# Nanobody design against a peptidase M4 C-terminal domain

The target was a peptidase M4 C-terminal domain-containing protein from Actinomycetes. Its site was a largely helical surface bordered by loops, and the binder was a 124-residue nanobody.

Target sequence: MHYSSGPLNHWFYLASEGSGAKTVNGVSSNSPTCNNKPVTGAGRDVAAKVWYATLTNELTSRSGYAEAREGAIRQAKAIYGKGSAQCTSVAAAFDGIAVPAGTQTCSN

Starting binder: QVQLVESGGGLVQAGGSLRLSCAASERTDSFIIMGWFRQAPGKEREFVAAILIMFDYTDYADSVKGRFTISRDNNKNTISLQMNSLKPEDTAVYYCAANTEGSGRLKRGEPGHWGQGTQVTVSS

In silico complex, binder last:
């Protein structure tokens, strides 16, 4: 993946901690979404595991954010199941950084 | 261009410990996954451990879980492999490996970059 790490860092925070004003380790923060919808975080371990699986199983040097989203949803379903809260958080976090949905959903 | 240089190999008695290091020549703002592979004489190169650099997520081969620890060192483009409770079966040439992007290719021994390797010999 040749894109900058800024948007993916934002995705990771949303998927792990969720959106909105929070205090994390004594530091106040506010993680807004581009679509004005909230994200429920699934925790750092879930976000990291899904991203690791996506990197190692799905992505190539030519992959962009759309391919990353498709792969991450496939991996979240494989690890946590269709319709899982973890998959929902992963997908919502991509929505929150304005990466459009493709064919993969947490239901299919 | 990423260059990887391993250090820290050597001869150690069974039950002992070694710490390997791998220095990468550059860091980029892109995602980096790094890892360790090993190859014993007459065997195929096998996966040992990987770390997702940005998020510190780690993965291990079953044969080394609980004994080996992969980590990032000192905010440099350096990773280490702490190897405890070494066994004669851990004897191998250990290779550092890296990709600037993820793929199943790293775990299948197909990273974009390899080091030259460092010998680890565990005597009984």
């Amino acid at each position: 993946m040749h894109y900058s790490s800024g948007p993916l860092n934002h995705w990771f925070y949303l998927a792990s901690e969720g959106s909105g004003a929070k205090t994390v380790n004594g530091v106040s923060s506010n993680s807004p979404t581009c679509n004005n919808k909230p994200v429920t975080g699934a925790g750092r371990d879930v976000a990291a595991k899904v991203w690791y699986a996506t990197l190692t199983n799905e992505l190539t040097s030519r992959s962009g954010y759309a391919e990353a989203r498709e792969g991450a949803i496939r991996q979240a379903k494989a690890i946590y199941g269709k319709g899982s809260a973890q998959c929902t958080s992963v997908a919502a976090a991509f929505d929150g950084i304005a990466v459009p949905a493709g064919t993969q959903t947490c239901s299919n | 261009q990423v260059q990887l240089v391993e250090s820290g190999g050597g001869l150690v008695q069974a039950g002992g410990s070694l710490r390997l290091s791998c220095a990468a020549s550059e860091r980029t703002d892109s995602f980096i996954i790094m890892g360790w592979f090993r190859q014993a004489p007459g065997k195929e190169r096998e996966f040992v451990a990987a770390i997702l650099i940005m998020f510190d997520y780690t993965d291990y081969a079953d044969s080394v879980k609980g004994r080996f620890t992969i980590s990032r060192d000192n905010n440099k483009n350096t990773i280490s492999l702490q190897m405890n409770s070494l066994k004669p079966e851990d004897t191998a040439v250990y290779y550092c490996a890296a990709n600037t992007e993820g793929s199943g290719r790293l775990k299948r021994g197909e990273p974009g970059h390899w080091g030259q390797g460092t010998q680890v010999t565990v005597s009984s």

Numbering runs sequentially along each chain, not by an antibody scheme. All structures and binding effects here were computed, not measured.

Initially, binder I33 in CDR1 and A50, L52, Y57 and D59 in CDR2 surrounded target Y52. Binder F55 lay against target F12 and W51, while G104 in CDR3 shared a backbone hydrogen bond with target T56. Each step mutated the working design, the best binder so far, and only improvements were carried forward.

## Step 1: D to Y at position 29, G to K at position 104

Predicted binding held about steady versus the working design. Binder position 29, in CDR1, made no lasting contact either way. K104 gave up glycine's backbone bond to target T56 and only grazed L55, L59 and S61, suggesting that bond was dispensable.

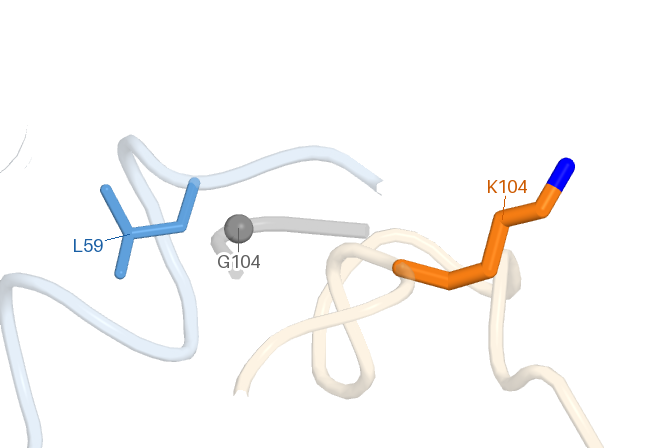
G to K at position 104 near target L59, with the old binder overlaid on the new pose (old side chain gray, new orange, target blue). Throughout, dashed lines are the polar contacts of just the one model drawn; the text follows the consensus of the predictions, so the two can differ.

## Step 2: F to W at position 55, R to K at position 105

Per the model, this pair probably enhanced recognition of the target, and both mutations were kept. Binder W55 retained phenylalanine's contacts with target F12 and W51 and its backbone hydrogen bond to R44, and added L8. The larger ring plausibly filled this hydrophobic patch better, though it was not tested alone.

In CDR3, position 105 shifted its light contact from target T56 to L59. Binder K107 gained contact with target Y52, and binder G104 lost its backbone bond.

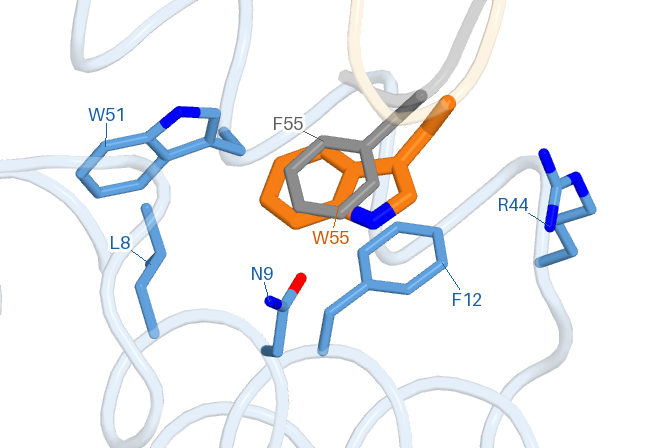
F to W at position 55 among target L8, N9, F12, R44 and W51.

## Step 3: I to V at position 32, D to G at position 59

All told, this variant was predicted to bind more weakly, and it could not be placed reliably. Binder I32, in CDR1, had rested on target L55, and binder D59 had hydrogen-bonded to target Y52. Shortening either side chain may have removed useful support.

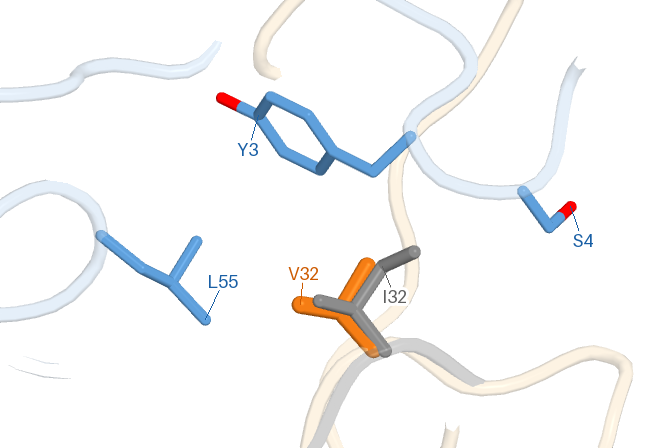
I to V at position 32, overlaid on the earlier pose near target Y3, S4 and L55.

## Step 4: D to S at position 29, E to S at position 101

In this variant, the binder's modelled hold was essentially unchanged. Binder position 29 still lacked stable contact, while 101, in CDR3, went from brushing target M1 and S61 to brushing only S61. A new hydrogen bond from binder W55 to target N9 brought no evident net gain.

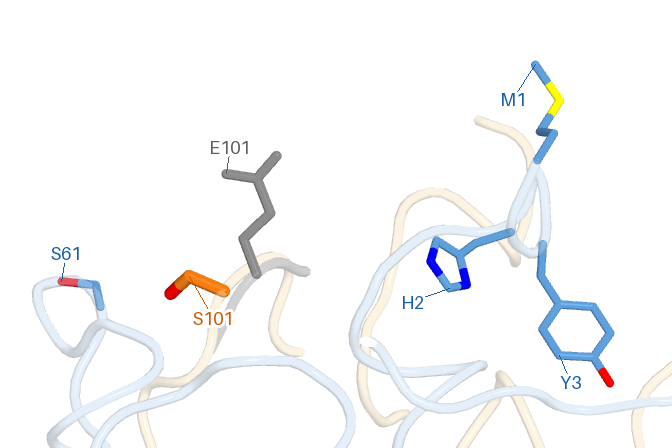
E to S at position 101 near target M1, H2, Y3 and S61.

## Step 5: I to V at position 32, Y to A at position 57

Predicted binding deteriorated sharply, leaving the pose uncertain. Binder Y57 had covered target A48, K49 and Y52, a helical stretch too broad for alanine. That loss was a likely cause, although trimming binder I32 beside target L55 may have contributed.

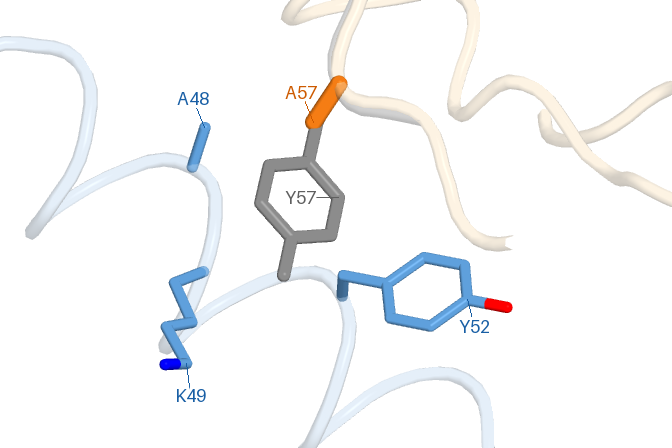
Y to A at position 57, overlaid on the earlier pose beside target A48, K49 and Y52.

## Step 6: D to P at position 59, E to Y at position 101

Per the model, these mutations probably impaired recognition severely, and no dependable pose emerged. Proline could not reproduce binder D59's hydrogen bond to target Y52 and may have distorted the backbone. Tyrosine added bulk where binder E101 had only skimmed the target.

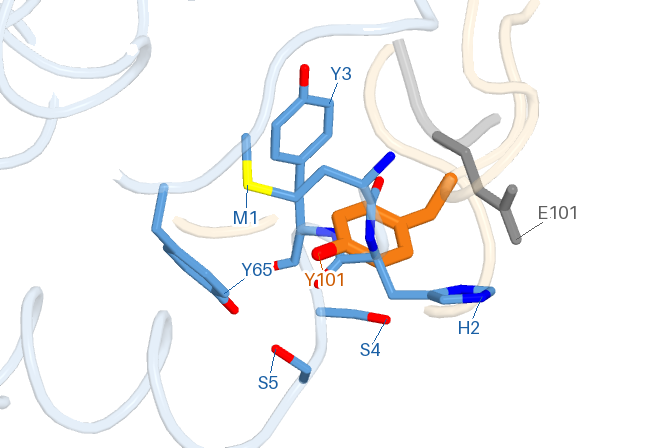
E to Y at position 101, overlaid on the earlier pose near target M1, H2, Y3 and Y65.

## Step 7: W to R at position 55, D to H at position 59

Overall, this variant was expected to bind far more weakly, and its placement was unresolved. Arginine brought charge to the position facing target L8, F12 and W51, while histidine replaced the carboxylate bonded to target Y52. Either could have been costly.

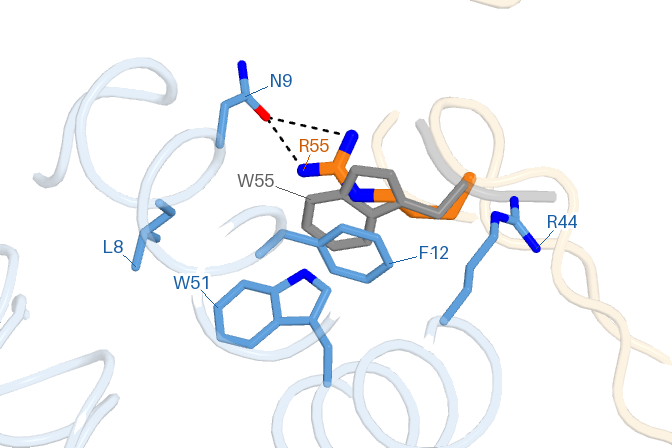
W to R at position 55 with target L8, N9, F12, R44 and W51.

## Step 8: M to E at position 54, Y to S at position 57

Here the binder's computed hold was much weaker, with no trustworthy pose. Serine probably could not replace binder Y57's broad ring contact. Glutamate also introduced charge where binder M54, in CDR2, had leaned on target N9.

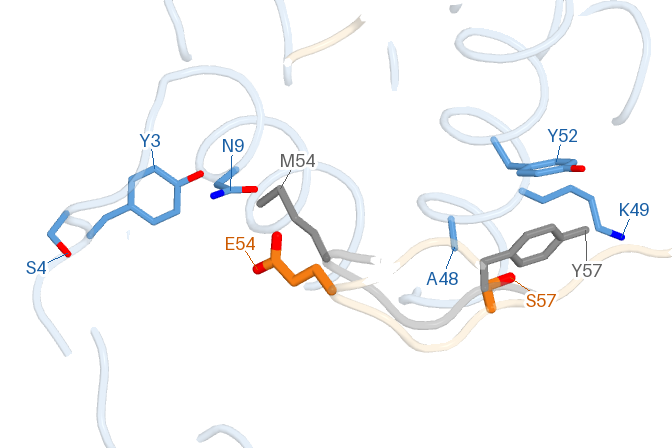
Y to S at position 57 and M to E at position 54, with target N9, A48, K49 and Y52.

## Step 9: M to E at position 54, K to R at position 107

Predicted binding stayed roughly level with the working design. Binder E54 only grazed target N9 and R44, and binder R107 touched target Y52 more lightly than lysine had. This tolerance of E54 pointed to serine as the likelier problem in step 8.

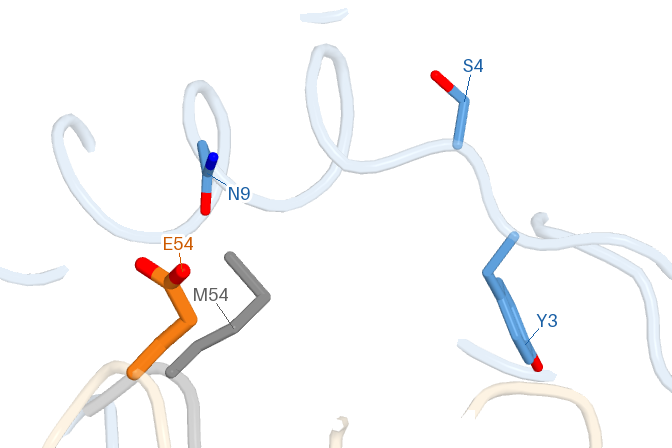
M to E at position 54 near target Y3, S4 and N9.

## Step 10: D to N at position 59, G to E at position 102

The model indicated that recognition was probably greatly impaired, and it settled on no reliable arrangement. Asparagine kept binder D59's size but removed its charge, perhaps weakening the bond to target Y52. Glutamate added bulk and charge where binder G102 had skirted target T60 and S61.

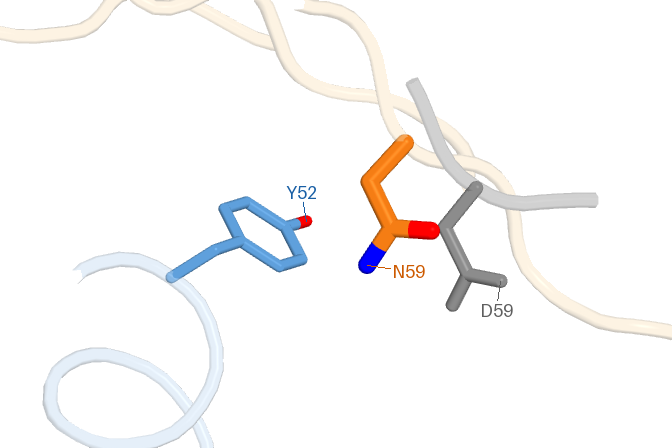
D to N at position 59 beside target Y52.

## Step 11: A to M at position 50, S to L at position 103

All told, this variant was predicted to bind far more weakly, without a clear pose. Binder A50 had sat against target Y52, where methionine may have crowded its neighbours. Leucine also enlarged binder position 103, previously in faint contact with target S61.

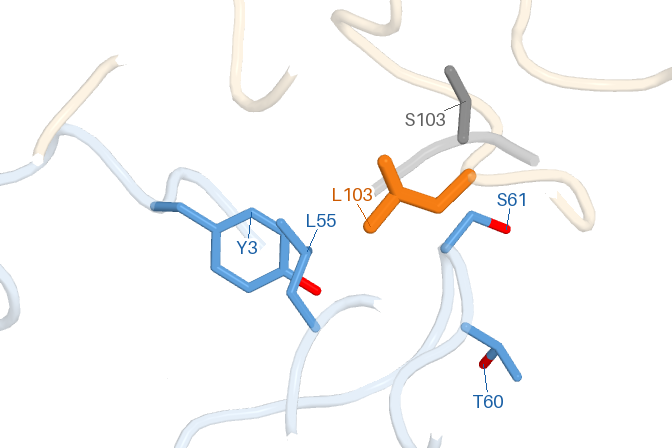
S to L at position 103, overlaid on the earlier pose near target Y3, L55, T60 and S61.

## Step 12: W to I at position 55, Y to Q at position 57

With these mutations, the modelled hold was much weaker and the binder's position uncertain. Both aromatic side chains were gone, presumably uncovering target F12 and W51 along with A48, K49 and Y52.

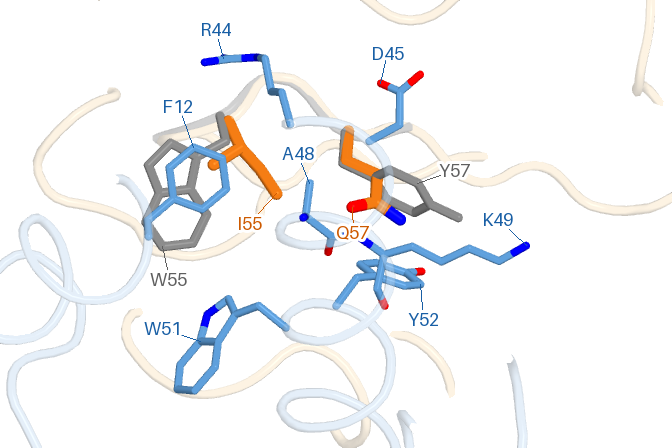
W to I at position 55 and Y to Q at position 57, overlaid on the earlier pose near target F12, A48, K49, W51 and Y52.

## Step 13: A to L at position 50, Y to W at position 57

Computed binding deteriorated versus the working design. Binder L50 still met target Y52. Binder W57 kept target A48 and K49 and hydrogen-bonded to D45, but left Y52.

Elsewhere, binder W55 gained a hydrogen bond to target N9, while binder D59 lost target Y52 and binder L52 lost target W51. The added bulk apparently disturbed more than the new bonds repaid.

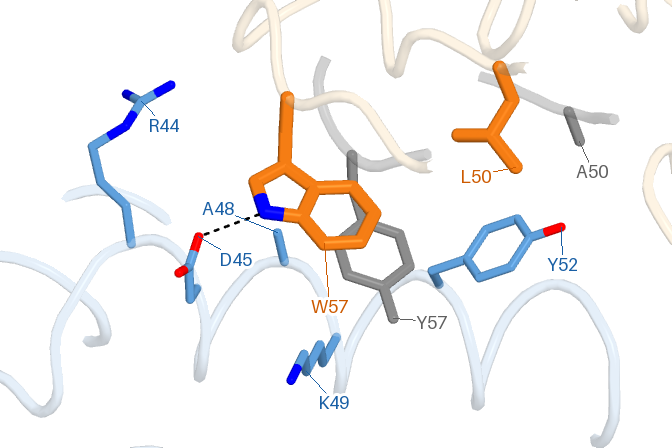
Y to W at position 57 and A to L at position 50, with target D45, A48, K49 and Y52.

## Step 14: M to E at position 54, G to I at position 102

Per the model, this pair probably enhanced recognition greatly, and both mutations entered the working design. Where glycine had merely brushed target T60 and S61, binder I102 nestled against target M1, Y3, W51 and L55. Binder S103 gained contact with target T60, and binder G104 a backbone bond with target L59, although binder K107 left target Y52.

Binder E54 again touched target N9 and R44 only lightly. Since it had brought no evident gain in step 9, isoleucine's hydrophobic packing was the likelier explanation.

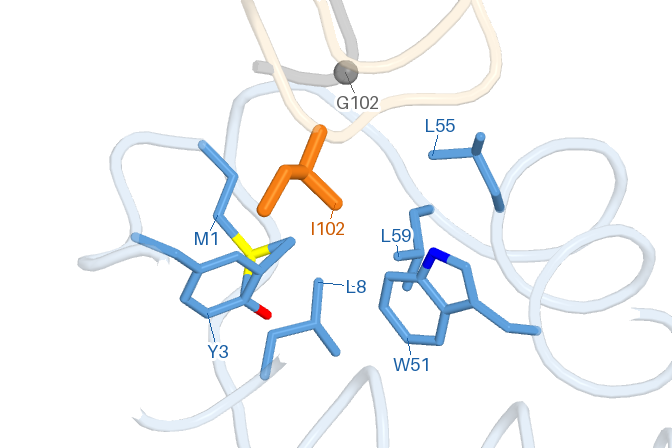
G to I at position 102 among target M1, Y3, W51 and L55.

## Step 15: E to D at position 101, G to D at position 104

On balance, this variant was expected to bind far more weakly. Neither aspartate kept stable contact, so binder G104's backbone bonds to target L55 and L59 disappeared. Binder I102 also lost target W51, and binder W55 lost target L8.

Binder S103 moved from target T60 to S61, and binder K105 bonded to target L59's backbone. The aspartates may have rearranged CDR3 unfavorably.

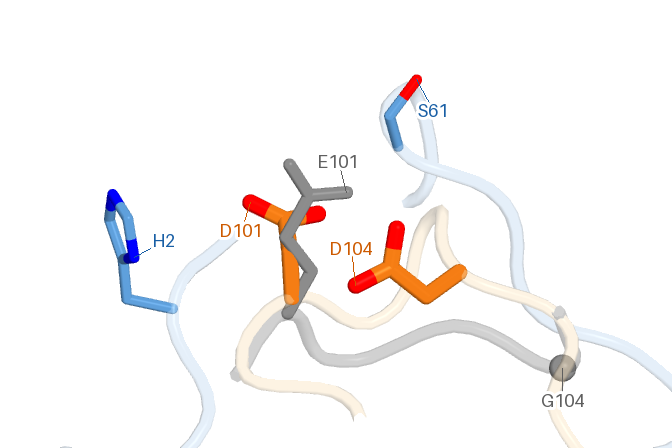
G to D at position 104 and E to D at position 101 near target H2 and S61, with the old binder overlaid on the new pose.

## Step 16: I to G at position 33, S to D at position 103

In this variant, the predicted hold was much weaker, and no convincing pose formed. Glycine removed the side chain lying against target Y52 and L55, while aspartate put charge at the position beside target T60. Their effects could not be separated.

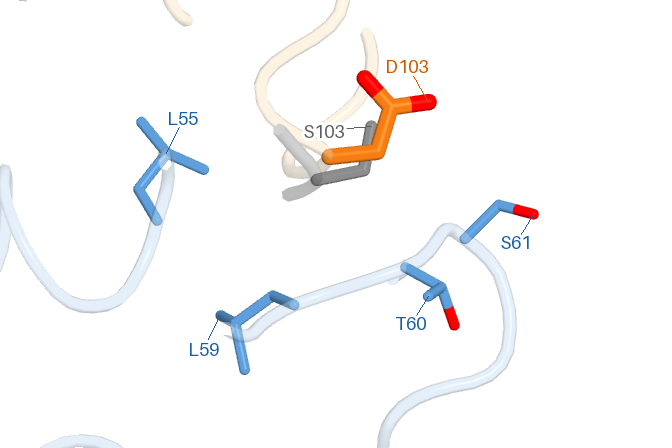
S to D at position 103 near target L55, L59, T60 and S61.

## Step 17: D to N at position 56, D to S at position 59

Modelled binding fell steeply, leaving the complex poorly defined. Binder D56, in CDR2, had only grazed target R44, so losing binder D59's bond to target Y52 seemed the likelier cause. Both mutations also removed negative charge.

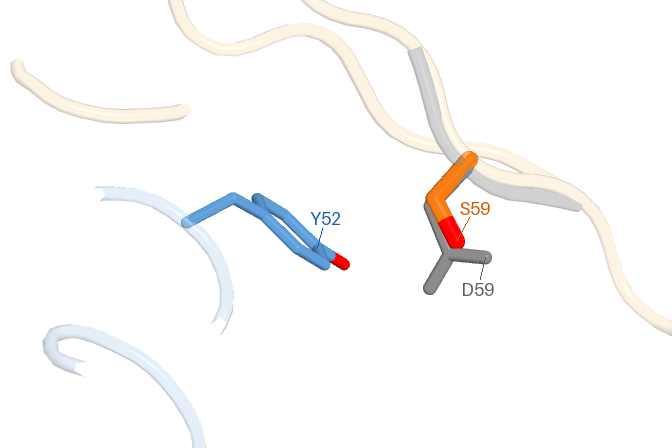
D to S at position 59, overlaid on the earlier pose beside target Y52.

## Step 18: I to D at position 33, E to M at position 54

According to the model, these mutations probably enhanced recognition, and both were kept. Binder D33 gave up isoleucine's contact with target L55 but stayed against Y52 and hydrogen-bonded to it. Binder D59 released that tyrosine, suggesting that one carboxylate had taken over from another.

Restored binder M54 lay against target L8, and binder A50 regained target Y52. Binder W55 added target A48 and a hydrogen bond to N9, while binder I102 lost target W51. Either mutation could have driven the gain.

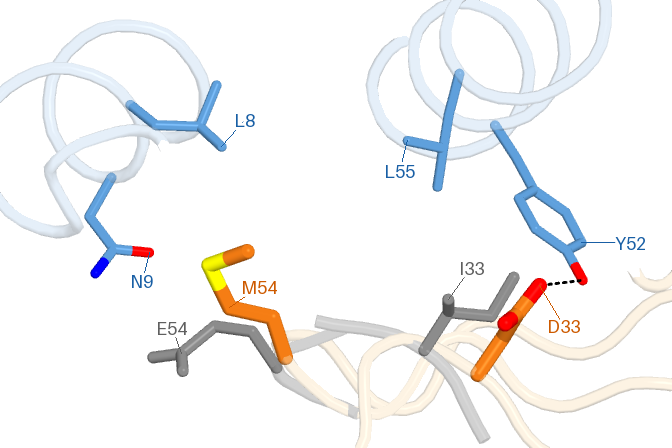
I to D at position 33 and E to M at position 54, with target L8, N9, Y52 and L55.

## Step 19: L to Y at position 52, R to K at position 108

All told, this variant was predicted to bind about the same, and it was not kept. The binder's new tyrosine retained contact with target Y52, added W51 and L55, and hydrogen-bonded to W51. In CDR3, K108 stayed against target T56 but lost arginine's hydrogen bond to N57, and binder K107 left target Y52. Gains and losses may have cancelled.

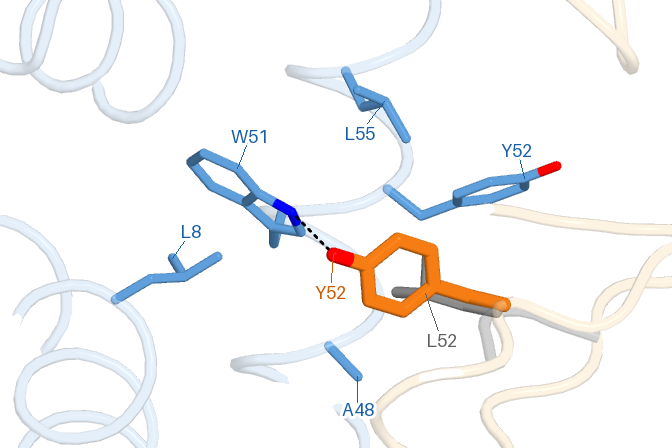
L to Y at binder position 52 among target L8, A48, W51, Y52 and L55.

## The final design and what the target favored

The best design came from step 18 and was predicted to bind far better than the start. It carried I to D at position 33, F to W at position 55, G to I at position 102 and R to K at position 105.

Final binder: QVQLVESGGGLVQAGGSLRLSCAASERTDSFIDMGWFRQAPGKEREFVAAILIMWDYTDYADSVKGRFTISRDNNKNTISLQMNSLKPEDTAVYYCAANTEISGKLKRGEPGHWGQGTQVTVSS

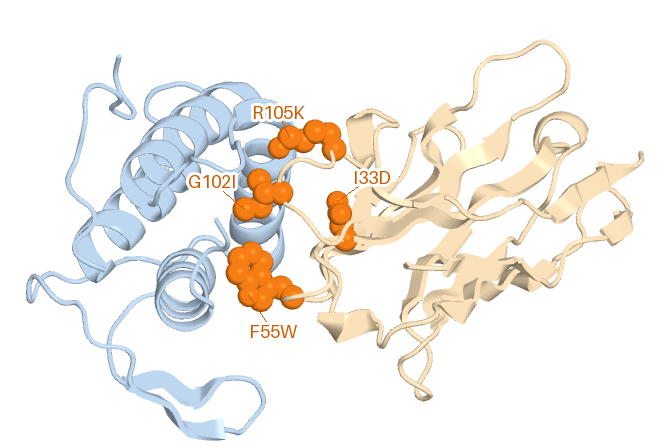
The final complex, with the target pale blue, the binder pale orange and side chains differing from the start as orange spheres.

Because mutations came in pairs, preferences at single positions remained inferences. The predictions favored enclosing target Y52 with a small residue at binder position 50, leucine at 52, tyrosine at 57 and a hydrogen-bonding aspartate, supplied first by position 59 and finally by 33.

They also favored two hydrophobic anchors: tryptophan at 55 against target L8, F12, A48 and W51, and isoleucine at 102 against target Y3, L55, L59 and T60. Long basic side chains in CDR3 completed the interface, with K105 bonding to the backbone of target L55 and L59, K107 resting on target Y52, and R108 bonding to target N57.

The predictions disfavored variants that removed the rings at binder positions 55 or 57, enlarged position 50, replaced D59 while it bonded to target Y52, or put acidic side chains at binder positions 102 to 104.